# Fitting a minibinder to an ABM domain

The surface this binder covers is formed by helices and a neighboring loop of an ABM domain-containing protein from Anaeromyxobacter. It mixes greasy leucines with charged and polar side chains. The binder, a 67-residue helical protein, meets it with its second and third helices. All structures here are computer models, and the binding outcomes are predicted from them, not measured.

Target sequence: MFATTIRFALPEGTDWERLRQLAIRRTFEIYRFVPGLRSMAFVYSPEQSELGGNFVWETQDHAEAFLRSEAWRTAVSLYGEPQVERAEVCAYVEDGDLVFPPDYDARPSPYGQEAPSPPPAG

Starting binder: MTEKERIIRELADALRAGLERGTLDRAFFAALDRLVEIGATVNEMIAMHELYLRLKDIRRERARRRQ

Co-folded model of the target and the binder:
Amino acid sequence: MFATTIRFALPEGTDWERLRQLAIRRTFEIYRFVPGLRSMAFVYSPEQSELGGNFVWETQDHAEAFLRSEAWRTAVSLYGEPQVERAEVCAYVEDGDLVFPPDYDARPSPYGQEAPSPPPAG
Amino acid sequence: MTEKERIIRELADALRAGLERGTLDRAFFAALDRLVEIGATVNEMIAMHELYLRLKDIRRERARRRQ
């Protein structure tokens, strides 16, 4: 499991409301169909003049294929050259479950420690 | 109207023509390349992308009605 963190620095005068709407639309039309994308958050901070994404991938090969894709090239043409950070994922939680690593042994110690109860859904 | 504004209008018209000719995606990527060459602002890039997505909606709706 692999992660990419992407950040674009945008100029003053950027229309942040239109950019937000475009980011939502691109997420619905493009990013939810990207092969091997496990999760993503498309993030922005007008106060810091930043736009970006936090992506979690099934494999590094999927992440690298995306970074060679037309969807990525379009983003670079639109927002300029980003900062890209790459990291392996060591733990991943989905809906209160530890889904990575899949074989984690959470057996309690002989002194009765327990895993905490998951929070309520929602 | 400035020369840049004229070029952007022509690129938008090329996208609309691309929808009718079945070349919309090609027209869009050509428009992006041209916008980079002429020094288009981020807001001008946003506008072209918005147009492209609207034209893709029209294409998708036309395909749905054929089924």
């Amino acid at each position: 499991m692999f992660a990419t963190t992407i950040r674009f620095a945008l100029p003053e005068g950027t229309d942040w409301e239109r950019l937000r709407q475009l980011a939502i639309r691109r997420t619905f039309e493009i990013y939810r169909f990207v092969p091997g994308l496990r999760s993503m958050a498309f993030v922005y901070s007008p106060e810091q003049s930043e736009l970006g994404g936090n992506f979690v991938w099934e494999t590094q090969d999927h992440a690298e294929a995306f970074l060679r894709s037309e969807a990525w090239r379009t983003a670079v043409s639109l927002y300029g050259e980003p900062q890209v950070e790459r990291a392996e994922v060591c733990a991943y939680v989905e809906d209160g479950d530890l889904v990575f690593p899949p074989d984690y042994d959470a057996r309690p110690s002989p002194y009765g420690q327990e895993a905490p109860s998951p929070p309520p859904a929602g | 109207m400035t020369e840049k504004e004229r070029i952007i209008r022509e690129l938008a018209d090329a996208l609309r023509a691309g929808l009718e000719r079945g070349t919309l995606d090609r027209a869009f990527f050509a428009a992006l390349d041209r916008l980079v060459e002429i020094g288009a602002t981020v807001n001008e890039m946003i506008a072209m992308h918005e147009l492209y997505l609207r034209l893709k909606d029209i294409r998708r709706e036309r395909a749905r009605r054929r089924q």

Each mutant is made from the best design so far and compared with it. Mutations are always in the binder.

## Helix 3 and its surroundings

The binder's E50 forms a salt bridge with target R18. What happens when E50Q keeps its shape but removes its charge? The mutation is predicted to destabilize the complex and is set aside. No reliable pose emerges, but a neutral amide probably cannot replace a carboxylate's attraction to arginine.

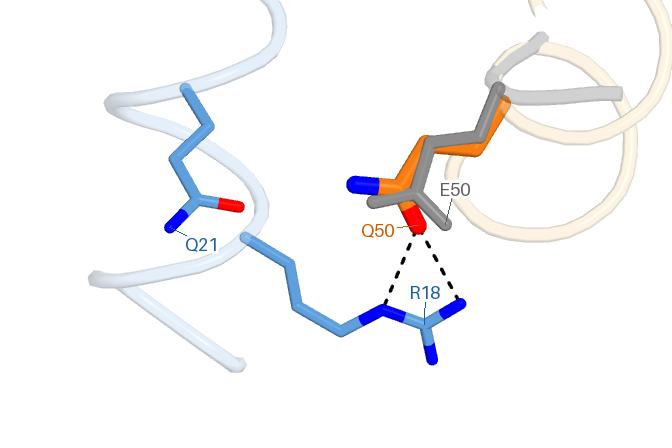
E50Q near target R18 and Q21, with the old side chain gray, the new one orange and target residues blue. The close-ups each come from a single predicted structure, whose polar contacts are dashed; the text follows the consensus of the predictions, so the two can differ.

Binder L32 grazes target T74 and S77, I46 rests against target R18, L19 and L22, and D57 pairs with target R25 while lying near E29. How do L32M, I46K and D57N fare together? They bring a large predicted loss and are dropped. The pose is uncertain. A lysine forced among leucines is a plausible cause, as is a lost salt bridge, but the effects cannot be separated.

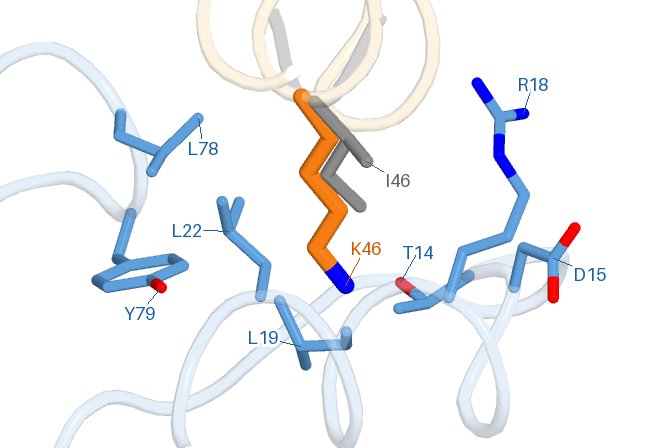
I46K laid onto the earlier design's pose, with target residues including R18, L19 and L22.

Binder R65, near the end of helix 3, has no lasting contact with the target. Does reversing its charge with R65E matter? Predicted stability is about the same, so R65 stays. The glutamate finds no partner either, though binder H49 loses contact with target T74.

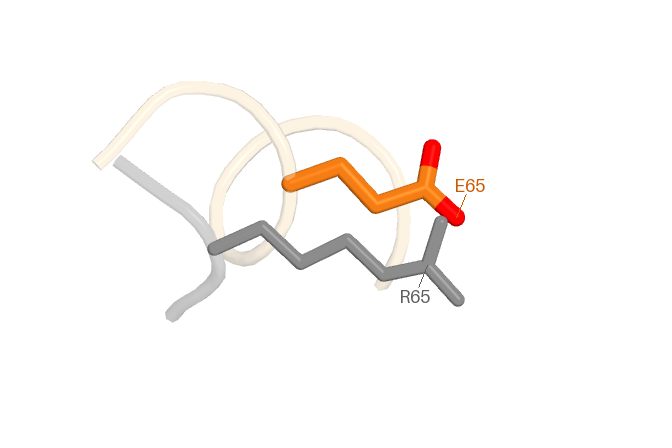
R65E, with no target residue close enough to be drawn.

Binder L53 lies against target R25 and hydrogen-bonds to it through the backbone. What does the polar L53Q do? It makes little predicted difference and is not kept. Glutamine still leans on R25 without the hydrogen bond, while binder K56 gains a salt bridge to target E29, perhaps an even trade.

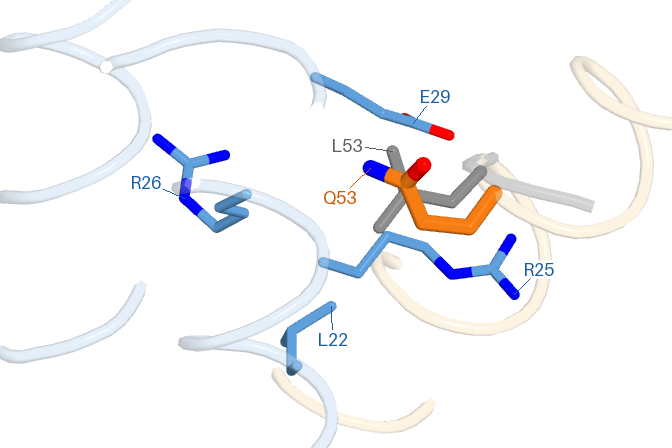
L53Q among target L22, R25, R26 and E29.

## Helix 2 and the target's T74 and S77

Binder L32 only brushes target T74 and S77. How does L32N, on its own, suit this spot? It is predicted to stabilize the complex and is carried forward. Asparagine hydrogen-bonds to S77, and binder V36 and M45 now rest against that serine too. A short amide likely suits the hydroxyl better than a loosely placed leucine.

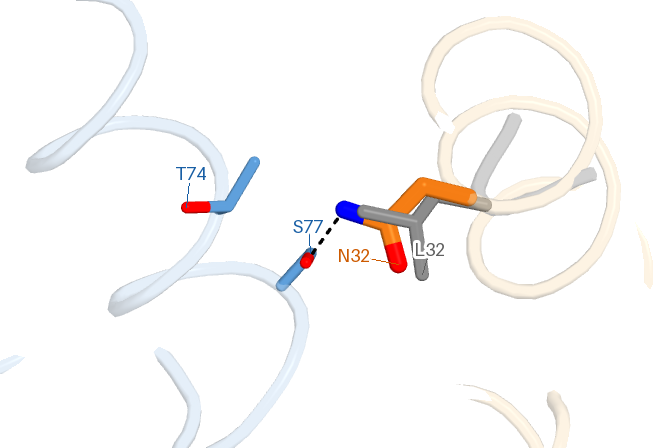
L32N beside target T74 and S77.

The binder's own R26, in helix 2, holds no steady contact. What comes of R26H? The predicted stability hardly moves, and arginine stays. Histidine does not engage the target either.

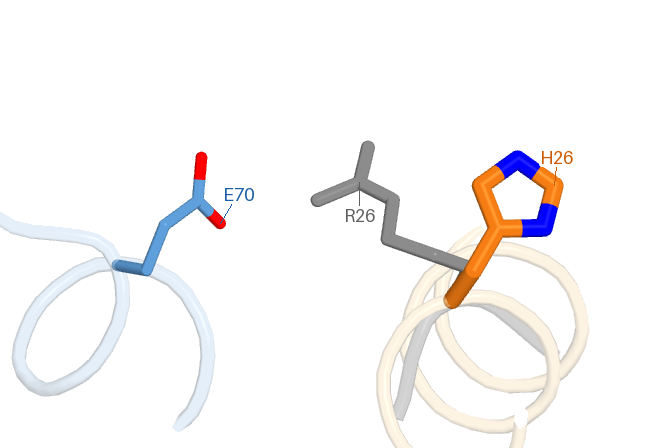
Binder mutation R26H, with target E70.

Binder F28 rests on target T74. What if F28V replaces the ring with a small branched side chain? The result is a predicted loss, so F28 remains. Valine falls short of the target, and although binder N43 and H49 pick up contacts, the N32 hydrogen bond and V42's contact with target T14 disappear. The ring may help seat helix 2.

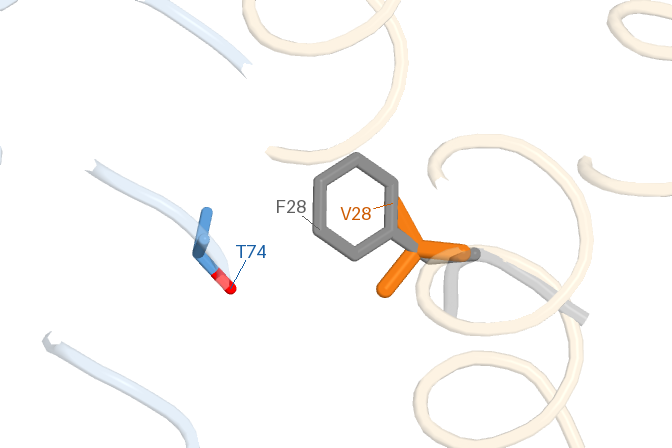
F28V near target T74.

## Charged and polar neighbors

With N32 in place, binder E50 still pairs with target R18. How does E50Q fare in this setting? It is predicted to destabilize the complex greatly and is discarded. Again the model settles on no dependable pose, which suggests that this charge pair anchors the binder.

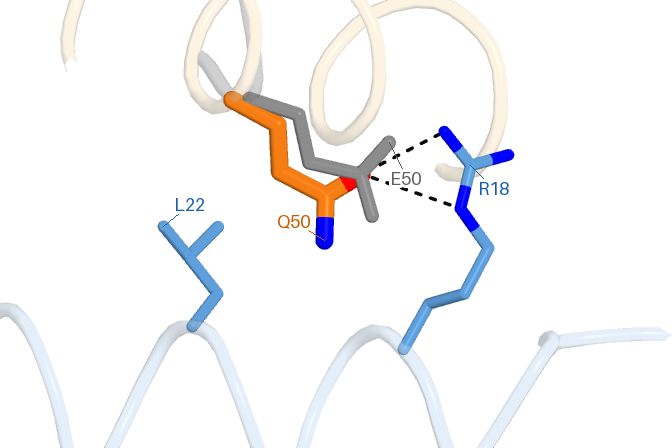
E50Q near target R18 and L22.

Binder F29, in helix 2, lies against target E70. What does exchanging the ring for an amide, F29Q, do? The prediction is essentially unchanged, and F29 stays. Glutamine only skims E70, so that contact seems to contribute little.

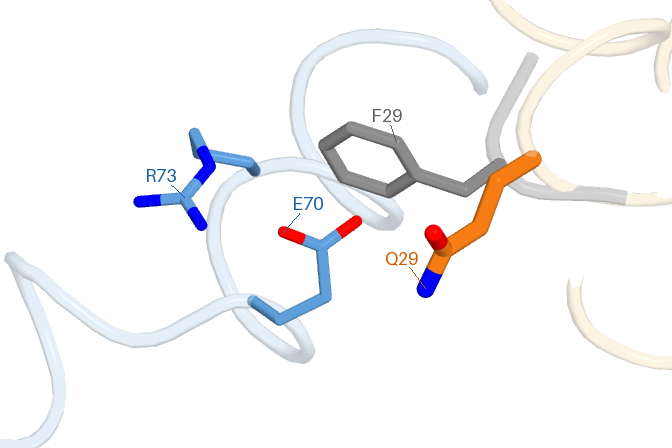
F29Q near target E70 and R73.

## Around the target's R25

In the best design so far, binder L53 simply leans on target R25. Does L53Q behave differently here? Once more there is no clear predicted gain or loss, and it is not adopted. Glutamine makes the same contact, apparently about as well.

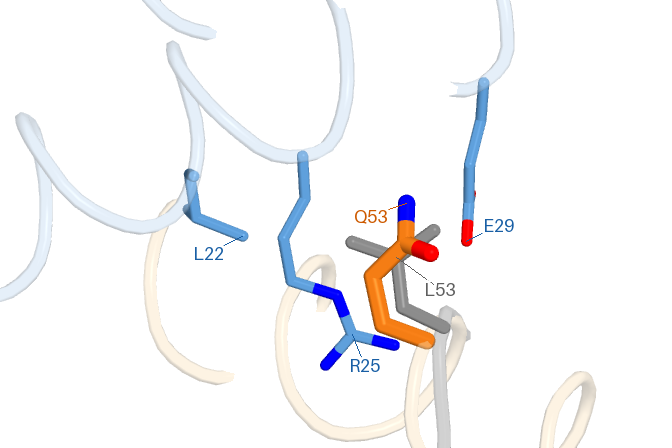
L53Q with target L22, R25 and E29.

What if the same leucine, still touching only target R25, becomes aromatic through L53Y? This brings a predicted gain, and tyrosine joins the best design so far. Its ring spreads over target L22, R25, R26 and E29. Binder E50 now reaches L22 too, while F28 loses its hold on target T74. The long stems of charged side chains can probably serve as a packing surface for a broad ring.

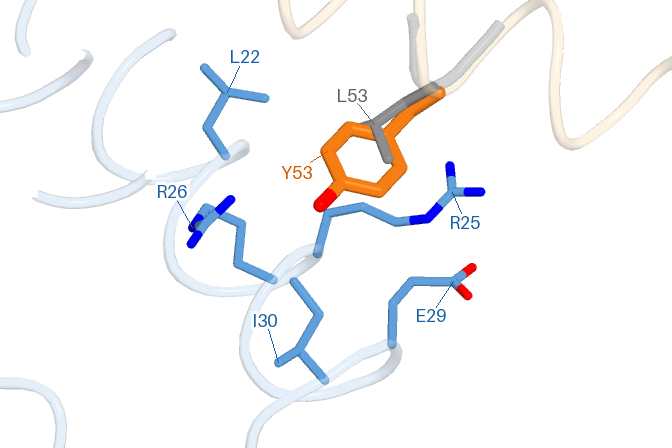
L53Y among target L22, R25, R26, E29 and I30.

Back in helix 1, binder R9 has no regular partner on the target. Does the charge reversal R9E register? Predicted stability stays level, so R9 is retained. The glutamate is just as uninvolved.

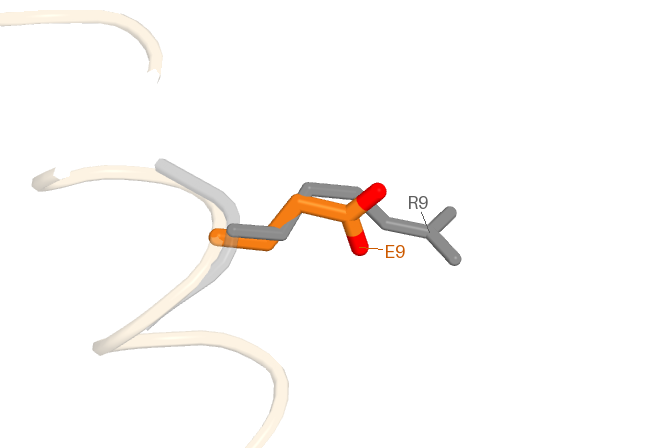
R9E, with no target residue within drawing range.

Binder Y53 covers target L22, R25, R26 and E29. How does the purely hydrophobic Y53I compare? It is predicted to destabilize the complex, and tyrosine stays. Isoleucine touches only R25, and binder E50 loses L22. Taken with leucine and glutamine, this suggests that reach and breadth matter more here than greasiness.

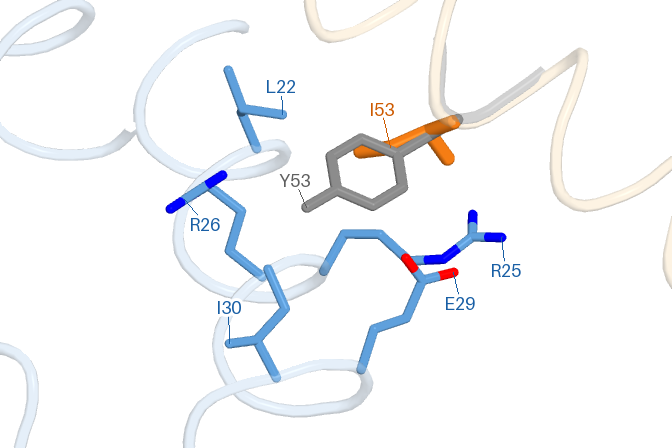
Y53I among target L22, R25, R26, E29 and I30.

## Across the two contact helices

Binder A14 in helix 1 has no steady contact, A47 grazes target R18, and H49 sits on target L22 and L78. What do A14L, A47D and H49Y do together? The trio is predicted to stabilize the complex, and all three are carried forward. D47 adds a salt bridge to R18. Y49 keeps both leucine contacts, rests on target T74 and hydrogen-bonds to its backbone, while L14 stays out of the interface. The new charge pair and the larger ring are both plausible contributors, but neither is tested alone.

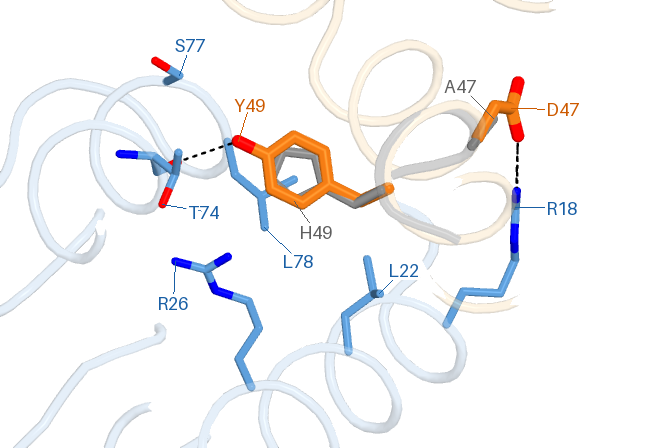
H49Y and A47D, with target residues including R18, L22, T74 and L78.

Binder F28 now just skims target T74, F29 lies against it, and N32 hydrogen-bonds to target S77. What follows from F28L, F29D and N32Q? The combination gives a predicted loss and is left behind. L28 makes no steady contact, and D29 pairs with target R73 but sits near the like-charged E70. Q32 bonds to target E70 and T74 instead of S77, and binder Y49 loses its backbone hydrogen bond. The new bonds may not repay those lost, though no single mutation can be blamed.

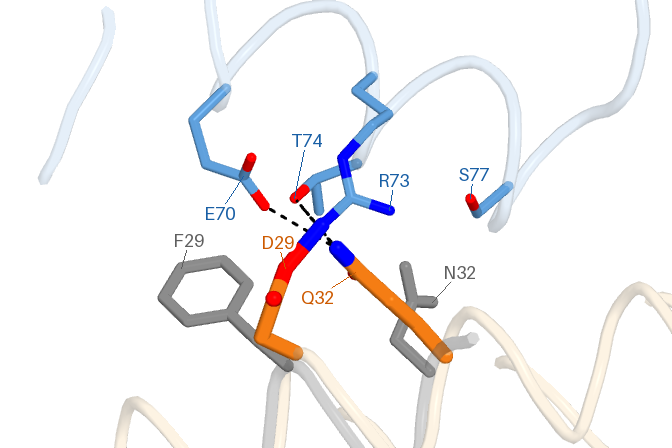
N32Q and F29D near target E70, R73, T74 and S77.

## The rim, the outer positions and the target's L78

Binder K56, in helix 3, makes only glancing contact with target E29. What does the uncharged K56L do? It yields a predicted gain and is kept. Leucine merely brushes target R25 and E29, so the contacts do not explain the result. Less positive charge near R25, or a steadier helix, might contribute.

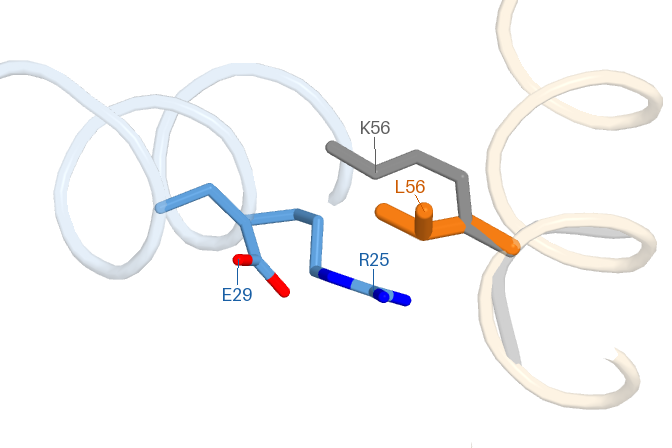
K56L near target R25 and E29.

Binder T23, in helix 2, makes no lasting contact with the target. Does adding a charge with T23D have an effect? The complex is predicted to be about as stable, and T23 stays. Aspartate finds nothing to pair with.

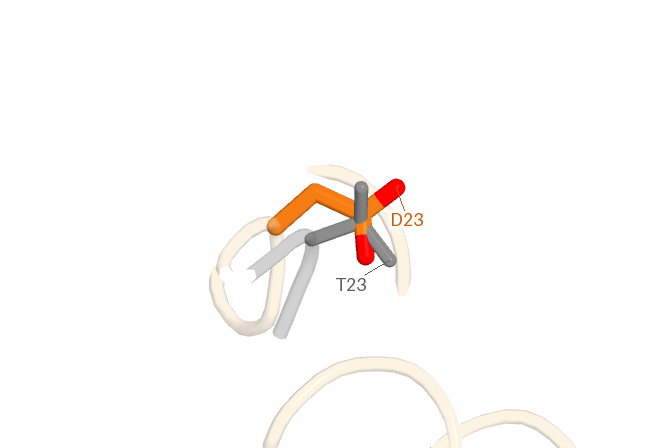
T23D, with no target residue near enough to show.

Binder I7, in helix 1, is also out of steady contact. What about shortening it with I7V? The predicted effect is neutral, so I7 remains. Valine stays clear of the target, though binder Y53 picks up contact with target E29.

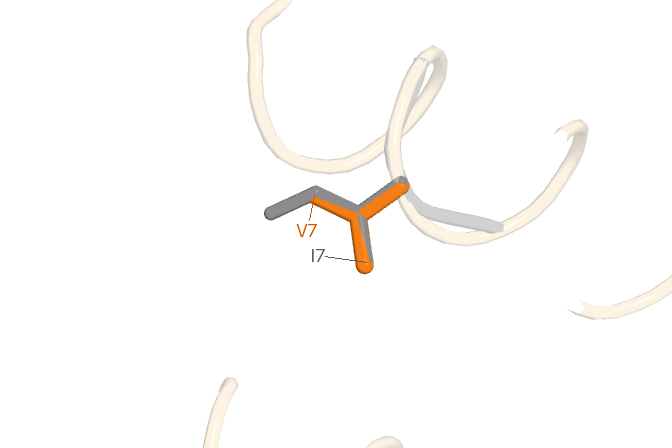
I7V, with no target residue close enough to appear.

Binder M45, in helix 3, nestles against target S77 and L78. How does a polar ring, M45H, fit there? It is predicted to destabilize the complex severely and is rejected. Histidine keeps only L78. Binder Y49 shifts its packing from target T74 to R26, V42 loses target T14, and E50 loses target L22. The rigid ring probably cannot fill the space as flexible methionine does, disturbing its neighbors.

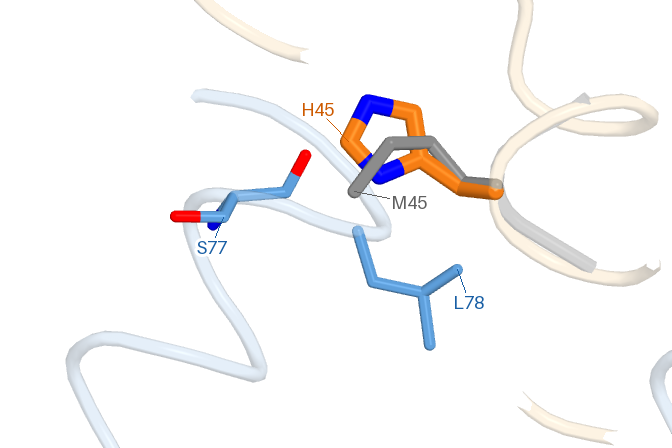
M45H beside target S77 and L78.

## What this target wants from a binder

The best design overall carries A14L, L32N, A47D, H49Y, L53Y and K56L. It shows a large predicted gain over the start, with a confidently modeled interface.

Final binder: MTEKERIIRELADLLRAGLERGTLDRAFFAANDRLVEIGATVNEMIDMYELYYRLLDIRRERARRRQ

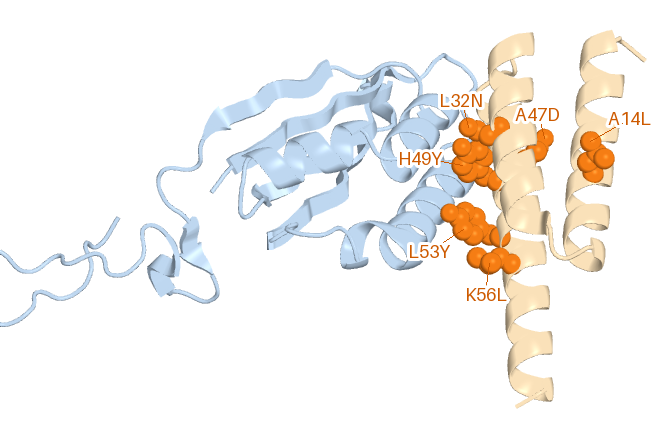
The final complex, with the target pale blue, the binder pale orange and side chains that differ from the start as orange spheres.

The predictions favor a helix 3 that lays hydrophobic and aromatic side chains over target L19, L22 and L78. That means flexible methionine at binder position 45, isoleucine at 46 and tyrosines at 49 and 53, although the evidence for 46 and 49 comes from combined mutations. They also favor acids facing the target's arginines: above all E50 at R18, joined in the model by D47, with D57 at R25.

At the edges, the predictions favor asparagine at 32 to bond with target S77, phenylalanine over valine at 28, and leucine over lysine at 56. Binder V42 and N43 hold the target's loop, D33 pairs with target R73 and R60 with target E29, but none of these is tested by mutation.

The models argue against neutralizing E50, placing histidine at 45 or shrinking Y53. Lysine at 46 and acid at 29 are suspect, though each appears only alongside other mutations. The substitutions at binder positions 7, 9, 23, 26 and 65, outside the interface, leave predicted stability about where it was.